Designing a minibinder against NrdR

How can a small protein hold on to a helical surface where charged side chains lie among oily ones? Burying oily groups is generally favorable, while taking water away from a charge has a cost that a partner must repay. That is the problem posed by this site on NrdR, a bacterial transcriptional repressor.

The target sequence is: MKCPFCGSTKHEVVETRVAEEGRSLRRRRECPSCQKRFTTYERVDRLPIVVIKRKGTREVYDRNKAKGGLIKSSENTTITNEQIEQILDDLENDLRKLESTEVESKKIGDLLARKLKKLSKIAYIRFASVFRRFVDVEDFEKEIKKLL

The starting binder, 79 residues long, is: GSMTVDELLDAILKAKTPKEAVDIFEKYVKERGLTGEEALDLLAELIDKAIEKGLMPFFDWFAEKFEAILEYIMKKMKQ

Structure prediction before any mutation:
């Protein structure tokens, strides 16, 4: 890592603190060449989780997007924001245990639904209506014809 | 009532409108004397079955039906 002031590749850590609610280390560094100080943040280097939509499109997993669905499902229930954050933490742990960094959106929906159902049946039912895009339209028509 | 839960799901999925879906669900509930809480349990079971079959409460037209049924149940629970 180059010093942002002089380009030297040598620097020393003079202070370390936990930052970003435990997700990173904030380090104060000093360049021995120019004596100036700068700050770096260290985070776990993780491959992004890629969500595969049933239509074949791909997007990076976004905690805030998943959180939005849980918040909307939890309206007028006793579910707290802390419970929502715990569900998201548990989901992300489950996803990281998978052997692949690619996950179908249906799998994420199923995991979230299971966790939410333990807290509120109303929230579970609403969740099903919010995340209605987990299913490909063509597959849906095939399955409905089998029922009809 | 002779209708099974699987047959109830099938009838709701075939309904043309959310109101028709509510009418089908309400008839099932009334014939069996279900409480509002029992009706809520039933709706959760219907969603479980739809998910298991890969049929999904996740399409717009089915989501509207299940939201309408949930609204009916919530009104019943206030009585």
């Amino acid at each position: 890592m180059k010093c942002p002031f002089c380009g030297s590749t040598k620097h020393e850590v003079v202070e370390t603190r936990v930052a970003e609610e435990g997700r990173s280390l904030r380090r104060r560094r000093e360049c021995p060449s120019c004596q100036k100080r700068f700050t770096t943040y260290e985070r776990v280097d993780r491959l992004p989780i890629v969500v595969i939509k049933r239509k074949g499109t791909r997007e990076v997993y976004d905690r805030n997007k998943a959180k939005g669905g849980l918040i909307k499902s939890s309206e007028n229930t006793t579910i707290t924001n802390e419970q929502i954050e715990q569900i998201l933490d548990d989901l992300e742990n489950d996803l990281r245990k998978l052997e692949s960094t690619e996950v179908e959106s249906k799998k994420i929906g199923d995991l979230l639904a299971r966790k939410l159902k333990k807290l509120s049946k109303i929230a579970y039912i609403r969740f099903a209506s919010v995340f209605r895009r987990f299913v490909d339209v063509e597959d849906f028509e095939k399955e409905i014809k089998k029922l009809l | 009532g002779s209708m099974t839960v699987d047959e109830l799901l099938d009838a709701i999925l075939k309904a043309k409108t959310p109101k028709e879906a509510v009418d089908i669900f309400e008839k099932y509930v009334k014939e069996r004397g279900l409480t509002g809480e029992e009706a809520l349990d039933l709706l959760a079971e219907l969603i479980d079955k739809a998910i298991e079959k890969g049929l999904m409460p996740f399409f717009d037209w089915f989501a509207e039906k299940f939201e309408a049924i949930l609204e009916y149940i919530m009104k019943k629970m206030k009585q």

Every structure and binding effect here is computed, and none is an experimental finding. Each trial edits the binder and is judged against the parent sequence, the best design up to that point.

Problem 1. The starting binder has no reliable pose, so its contacts are unknown. Evaluate D41→L in helix 3, F59→Y in a loop and D60→L in helix 4: better binder, worse binder, or equivalent?

Solution. A worse binder, by prediction. The pose remains uncertain, so contacts cannot tell us why.

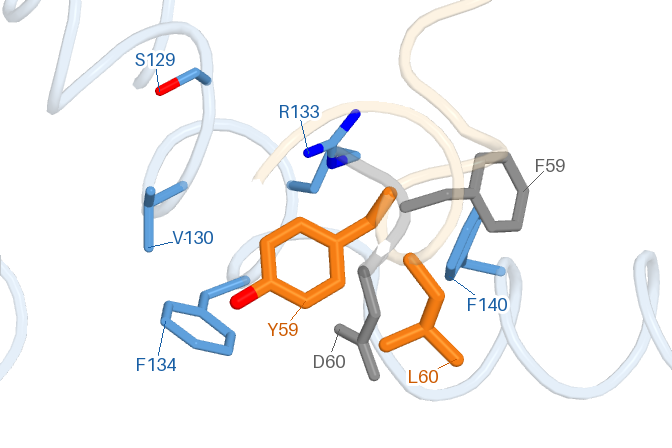
F59→Y and D60→L near target S129, R133 and F134, with the old binder laid onto the new pose, old side chains gray, new ones orange and target residues blue. In every panel, a dashed line is a polar contact in that particular model; the text counts only contacts that most of the models share.

Problem 2. Binder A44, in helix 3, likewise has no known contacts. Indicate whether A44→V raises, lowers, or preserves binding.

Solution. It raises predicted binding and enters the parent sequence. A pose emerges with V44 against target K121, Y124 and I125. Valine's two extra methyl groups probably fill a nonpolar space that alanine leaves open.

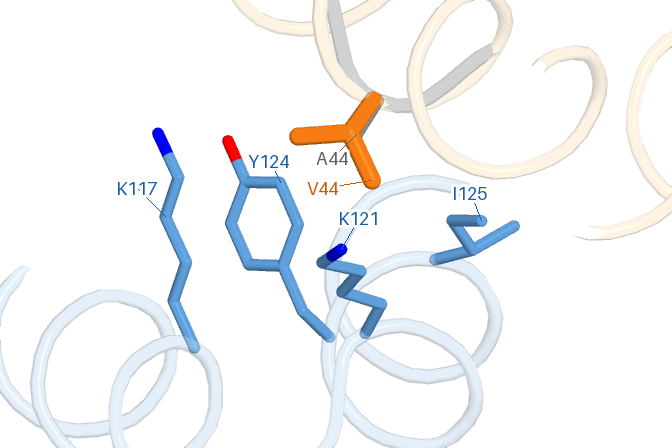
A44→V beside target K121, Y124 and I125, with the old binder laid onto the new pose.

Problem 3. In helix 3, L40 rests on target K121, I122 and I125, while D48 forms a salt bridge with target K117 and a hydrogen bond with Y124. In helix 4, E67 grazes target R126 and S129. Are L40→A, D48→S and E67→D worth making?

Solution. Probably not; binding is predicted to fall sharply. The pose becomes uncertain, plausibly because nonpolar bulk and a charge pair go together.

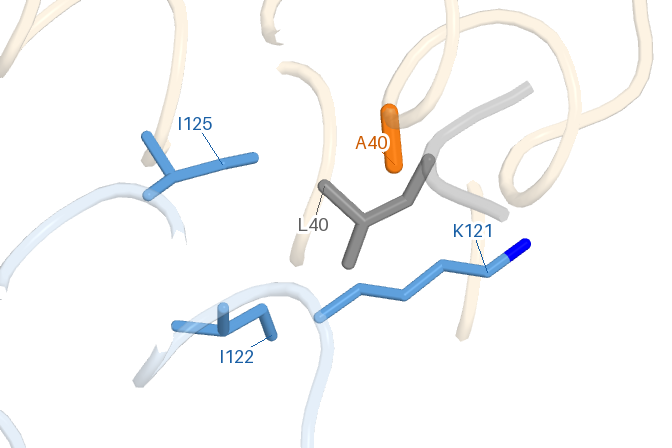
L40→A beside target K121, I122 and I125.

Problem 4. Binder L40 and E67 sit as before, D41 pairs with target K121, and A63 in helix 4 brushes target S129. Which direction does binding move with L40→Y, D41→E, A63→H and E67→L?

Solution. Steeply downward in the prediction, leaving no dependable pose. The larger rings may crowd the interface, but no single edit can be blamed.

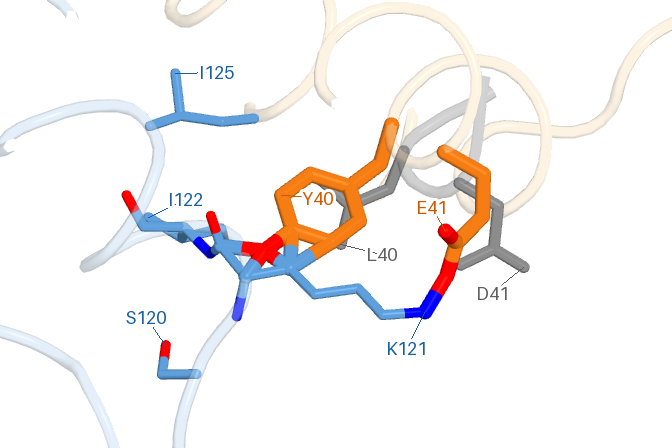
L40→Y and D41→E beside target S120, K121, I122 and I125.

Problem 5. Return to binder D48, the partner of target K117 and Y124. Can you tell me whether D48→L alone improves affinity?

Solution. No, predicted affinity drops greatly, and the binder cannot be placed reliably. Leucine can make neither the salt bridge nor the hydrogen bond, which suggests that these polar links anchor helix 3.

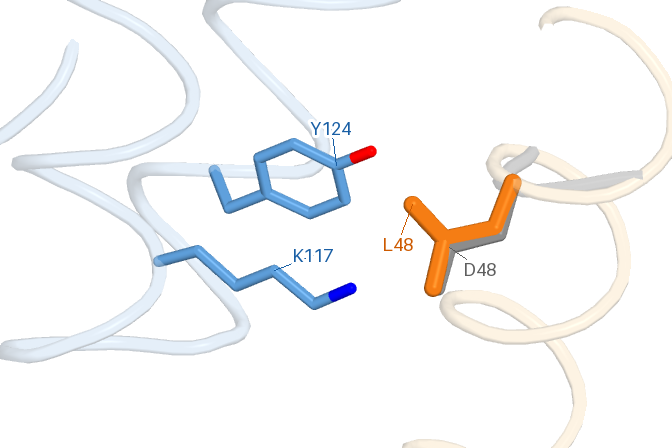
D48→L beside target K117 and Y124, with the variant laid onto the earlier pose.

Problem 6. Binder A63 only just reaches target S129. Evaluate A63→G: better, worse, or equivalent?

Solution. Predicted binding is better, and the edit is kept. G63 lightly meets target S129 and V130, the pose shifts, and binder F59 leaves target A128. Glycine usually costs a helix stability, but here it may allow a closer approach.

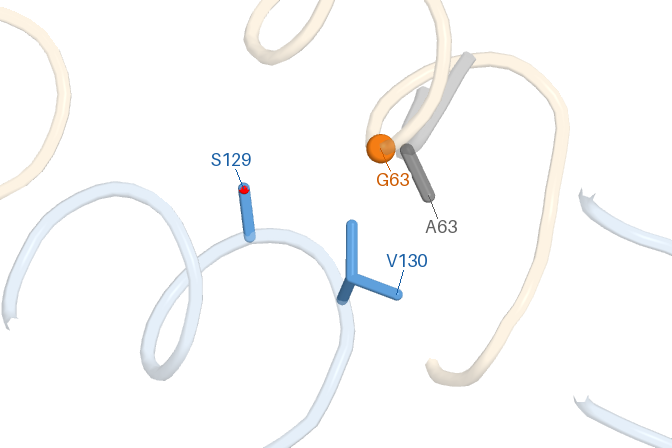
A63→G beside target S129 and V130.

Problem 7. In helix 3, I51 skims target Y124, A128 and R132. Does I51→M raise, lower, or preserve binding?

Solution. It lowers predicted binding. In a shifted pose, M51 lies against target Y124 and binder D60 against target R132. These added contacts do not explain the loss.

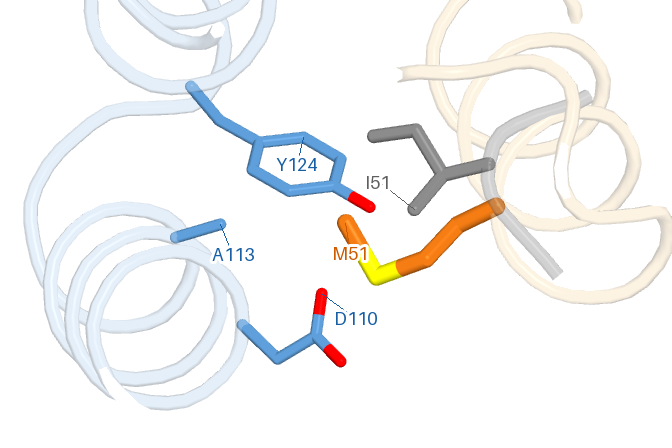
I51→M near target D110, A113 and Y124, with the old binder laid onto the new pose.

Problem 8. Binder K19, in helix 2, has no lasting contact with the target. Is K19→Q worth it?

Solution. Probably not; binding is predicted to fall. Q19 makes no steady contact either, though the pose moves and binder M74 settles on target I122. The cause is unclear.

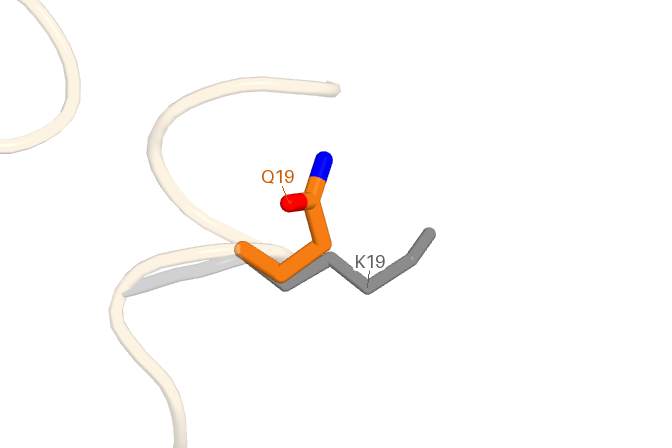
K19→Q, with the old binder laid onto the new pose and no target residue close enough to draw.

Problem 9. In helix 3, I47 leans on target Y124. In helix 4, E67 grazes target R126, S129 and V130, and M74 grazes R126. Which way does binding move with I47→V, E67→L and M74→Q?

Solution. Upward, by prediction, and all three join the parent sequence. V47 meets target Y124 and I125, L67 sits firmly on target R126, S129 and V130, and Q74 brushes target I122 and R126. Binder D48 adds packing against target Y124, while L40 loses target I125. Better nonpolar fit is a plausible reason, though the credit belongs to the set. E67→L also appears in trial 4, so an edit's company matters.

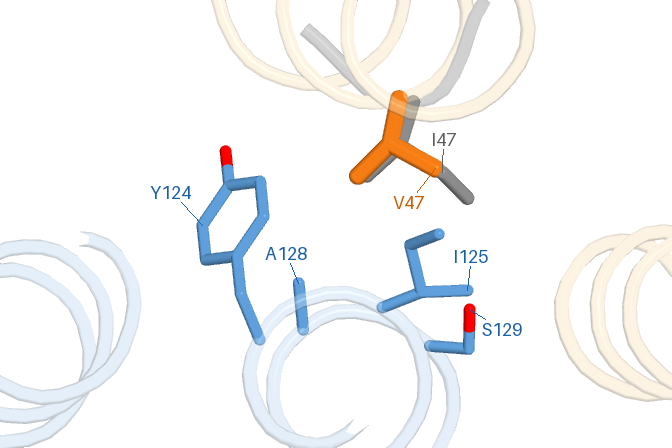
I47→V beside target Y124, I125, A128 and S129.

Problem 10. In helix 4, L70 presses on target I122 and I125, while binder I51 and Q74 make the light contacts already described. Could you tell me whether I51→V, L70→A and Q74→F improve affinity?

Solution. No, modelled affinity drops steeply and the pose becomes unreliable. Uncovering the two target isoleucines may be responsible, although this trial does not isolate L70→A.

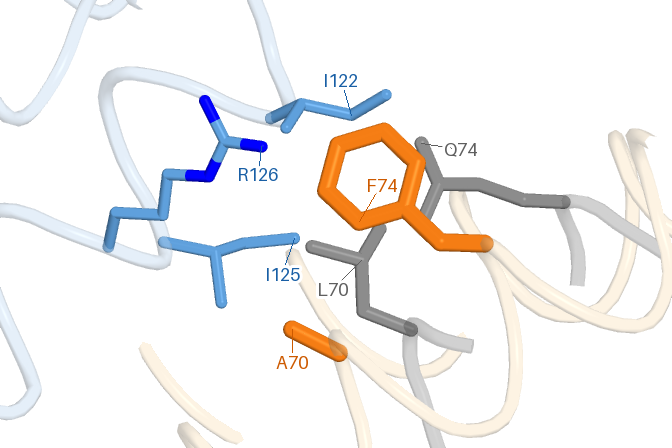
L70→A and Q74→F beside target I122, I125 and R126.

Problem 11. Now take binder L70 alone, on target I122 and I125. Evaluate L70→Q: better, worse, or equivalent?

Solution. A worse binder is predicted. Q70 reaches the same two isoleucines, but its polar amide probably suits them less well. Keeping a contact is not the same as matching its chemistry.

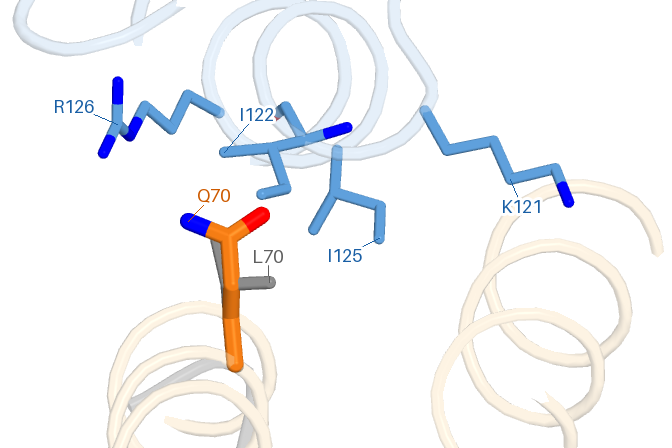
L70→Q beside target K121, I122, I125 and R126.

Problem 12. Binder G63 lies just within reach of target S129 and V130. Indicate whether G63→L raises, lowers, or preserves binding.

Solution. It greatly lowers predicted binding. L63 presses on target S129 and the pose shifts. Binder M56 loses target S129 and a backbone hydrogen bond to R132. Binder F58 trades target R133 for F140 and E143, and binder L55 reaches target L147. Bulk here seems to push the binder out of place, consistent with glycine's advantage over alanine.

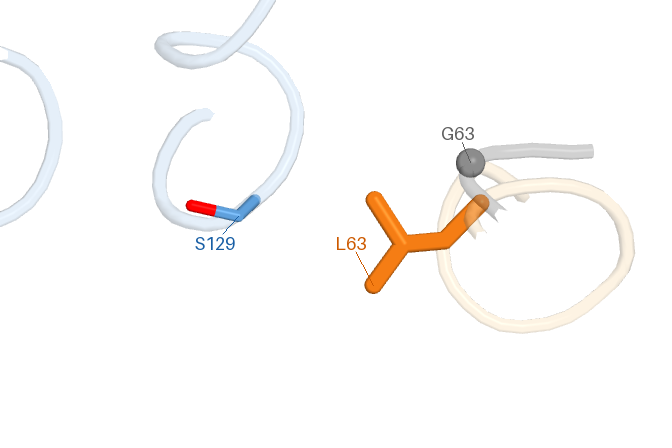
G63→L beside target S129, with the old binder laid onto the new pose.

Problem 13. Binder loop residue F58 lies against target R54, R132 and R133. Between them, binder V47, L67 and L70 cover target I122, Y124, I125, R126, S129 and V130. Are V47→A, F58→D, L67→V and L70→I worth making?

Solution. Probably not; a large fall in binding is predicted. D58 pairs with target R54 and I70 meets target I125 and R126, but A47 makes only glancing contacts and V67 no steady ones. In the shifted pose, binder I51 gains target Y124 and A128, and M56 gains A128 but loses its bond to target R132. The lost packing probably outweighs the gains.

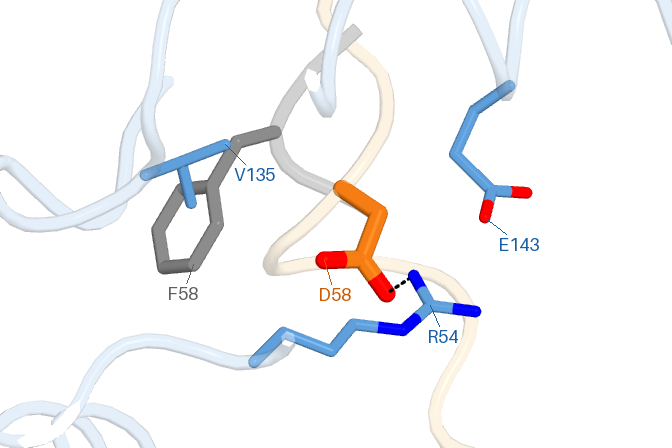
F58→D near target R54, V135 and E143, with the old binder laid onto the new pose.

Problem 14. Binder V5, in helix 1, makes no steady target contact. Which direction does binding move with V5→I?

Solution. Nowhere; the prediction stays about flat. I5 also stays off the target, which probably explains why, although binder M56 loses its backbone bond to target R132.

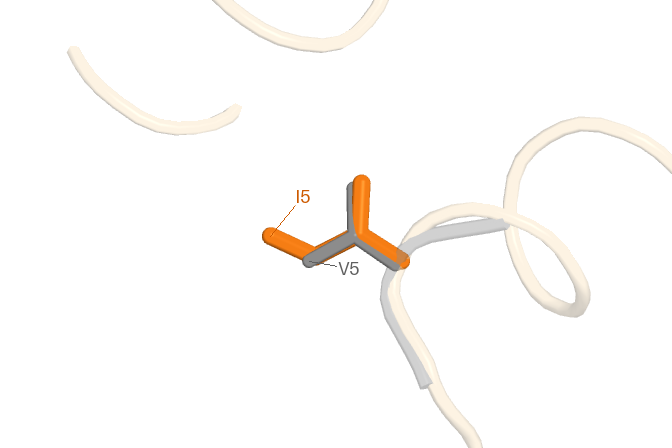
V5→I, with no target residue close enough to draw.

Problem 15. Binder V47 covers target Y124 and I125, and D48 holds target K117 and Y124. Binder D60 brushes target R133, and G63 brushes target S129 and V130. Would you tell me whether V47→T, D48→G, D60→E and G63→A improve affinity?

Solution. No, predicted affinity drops. T47 keeps only target Y124, which G48 hardly reaches, while E60 and A63 pick up faint contact with target L147. Binder M56 loses its bond to target R132, and F58 leaves target R133. The missing salt bridge and thinner packing are likely contributors.

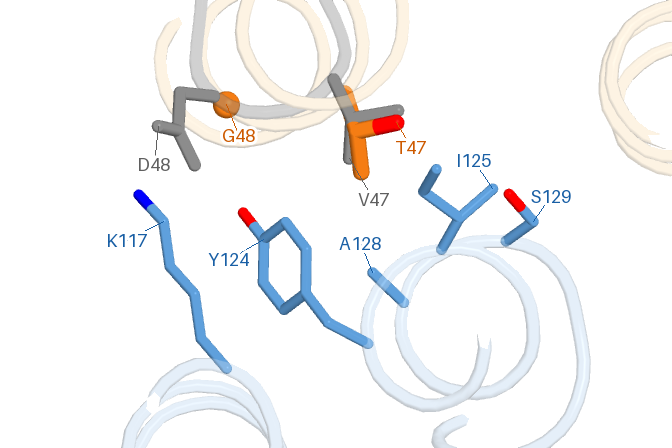
V47→T and D48→G beside target K117, Y124 and I125.

Problem 16. Binder D48 holds target K117 and Y124, and I51 skims target Y124, A128 and R132. Binder L67 covers target R126, S129 and V130, and L70 the two target isoleucines. Evaluate D48→S, I51→A, L67→I and L70→V: better, worse, or equivalent?

Solution. Far worse, by prediction. S48 keeps the hydrogen bond without the salt bridge, A51 loses contact, I67 gives up target S129, and V70 retains both isoleucines. Binder Q74 gains packing on target I122, but V47 leaves target Y124 and M56 loses its bond to target R132. The charge at position 48 may again matter, among several losses.

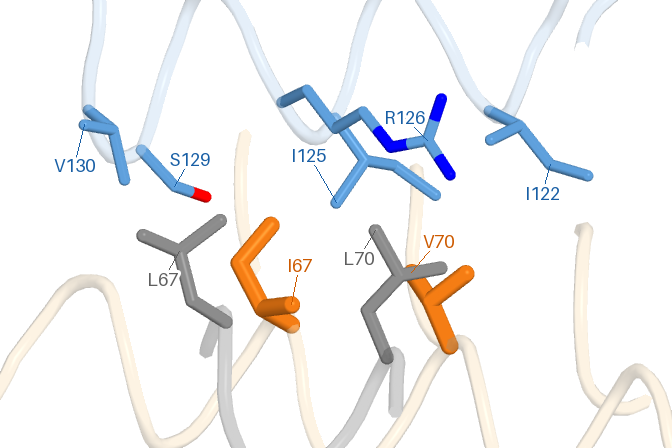
L67→I and L70→V beside target I122, I125, R126 and V130.

Problem 17. Binder loop residues M3 and P57 have no steady target contact. Binder I51 skims target Y124, A128 and R132, and D60 brushes target R133. Do M3→L, I51→M, P57→E and D60→P raise, lower, or preserve binding?

Solution. They raise predicted binding and enter the parent sequence. M51 spreads over target D110, A113, Y124 and A128. E57 meets target K106 and forms a salt bridge with R132, despite the like charge of target D110 nearby. P60 grazes target S129 and R133, and L3 stays clear. Binder L40 loses target I122, F58 loses target R133, and M56 its bond to target R132. Since I51→M alone fares worse in an earlier parent sequence, any benefit from it probably depends on other edits.

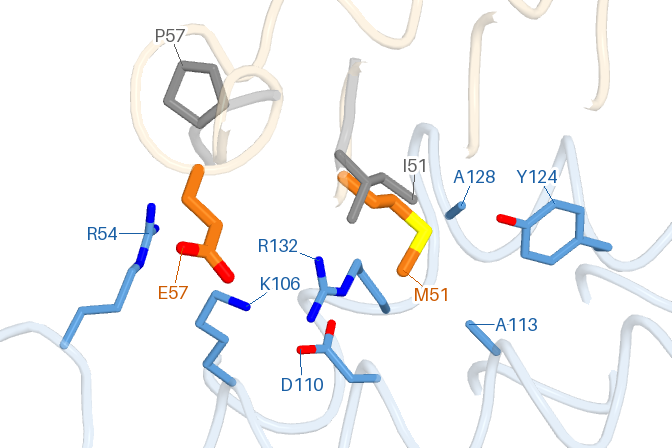
I51→M and P57→E near target K106, D110, A113, Y124, A128 and R132.

Problem 18. Binder K53, in helix 3, has no lasting target contact. Is K53→R worth it?

Solution. Not for binding; little change is expected, and the parent sequence stands. Binder L40 regains target I122, but R53 keeps the same charge and finds no partner, which may explain the result.

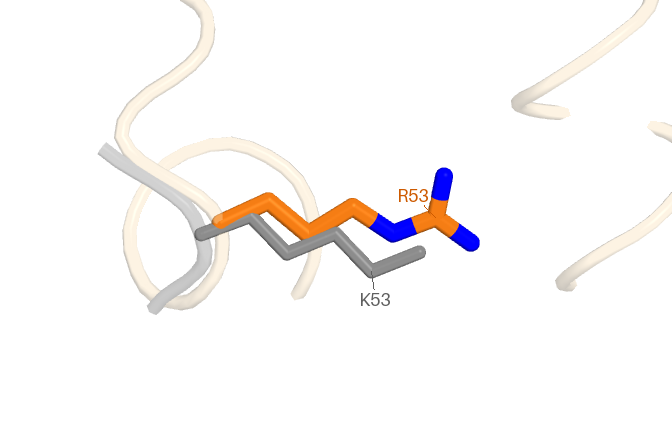
K53→R, with no target residue close enough to draw.

Problem 19. Binder F62, in helix 4, makes no steady target contact. Which way does binding move with F62→L?

Solution. Predicted binding stays about level, and the edit is not kept. The likely reason is that L62 does not engage the target either.

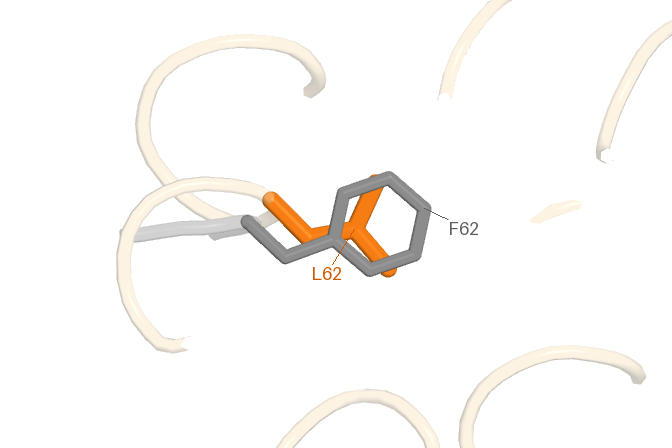
F62→L, with no target residue close enough to draw.

The best design is therefore that of trial 17, predicted to bind far better than the start, with a confidently modelled interface. It carries M3→L, A44→V, I47→V, I51→M, P57→E, D60→P, A63→G, E67→L and M74→Q.

Its sequence is: GSLTVDELLDAILKAKTPKEAVDIFEKYVKERGLTGEEALDLLVELVDKAMEKGLMEFFPWFGEKFLAILEYIQKKMKQ

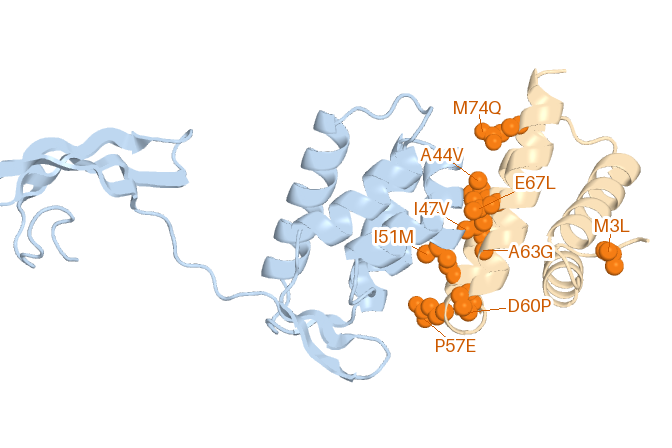
The whole final complex, with the target pale blue, the binder pale orange and side chains that differ from the start as orange spheres.

What, then, does this target want? The predictions favor a nonpolar center, with binder V44, V47, L43 and L70 covering target I122, Y124 and I125 between them. Single edits support valine at 44 and leucine at 70. Binder L40 extends this surface to target K121, M51 and M56 to target A128, and L67 to target R126, S129 and V130.

Around that center, the predictions favor acids facing the target's basic residues. Binder D48 with target K117 has the strongest support, joined by binder E37 and D41 with target K121, and binder E57 with target R132. At binder position 63 they favor glycine. They argue against bulk at 63, removing the charge at 48, a polar side chain at 70, and trimming several interface side chains at once.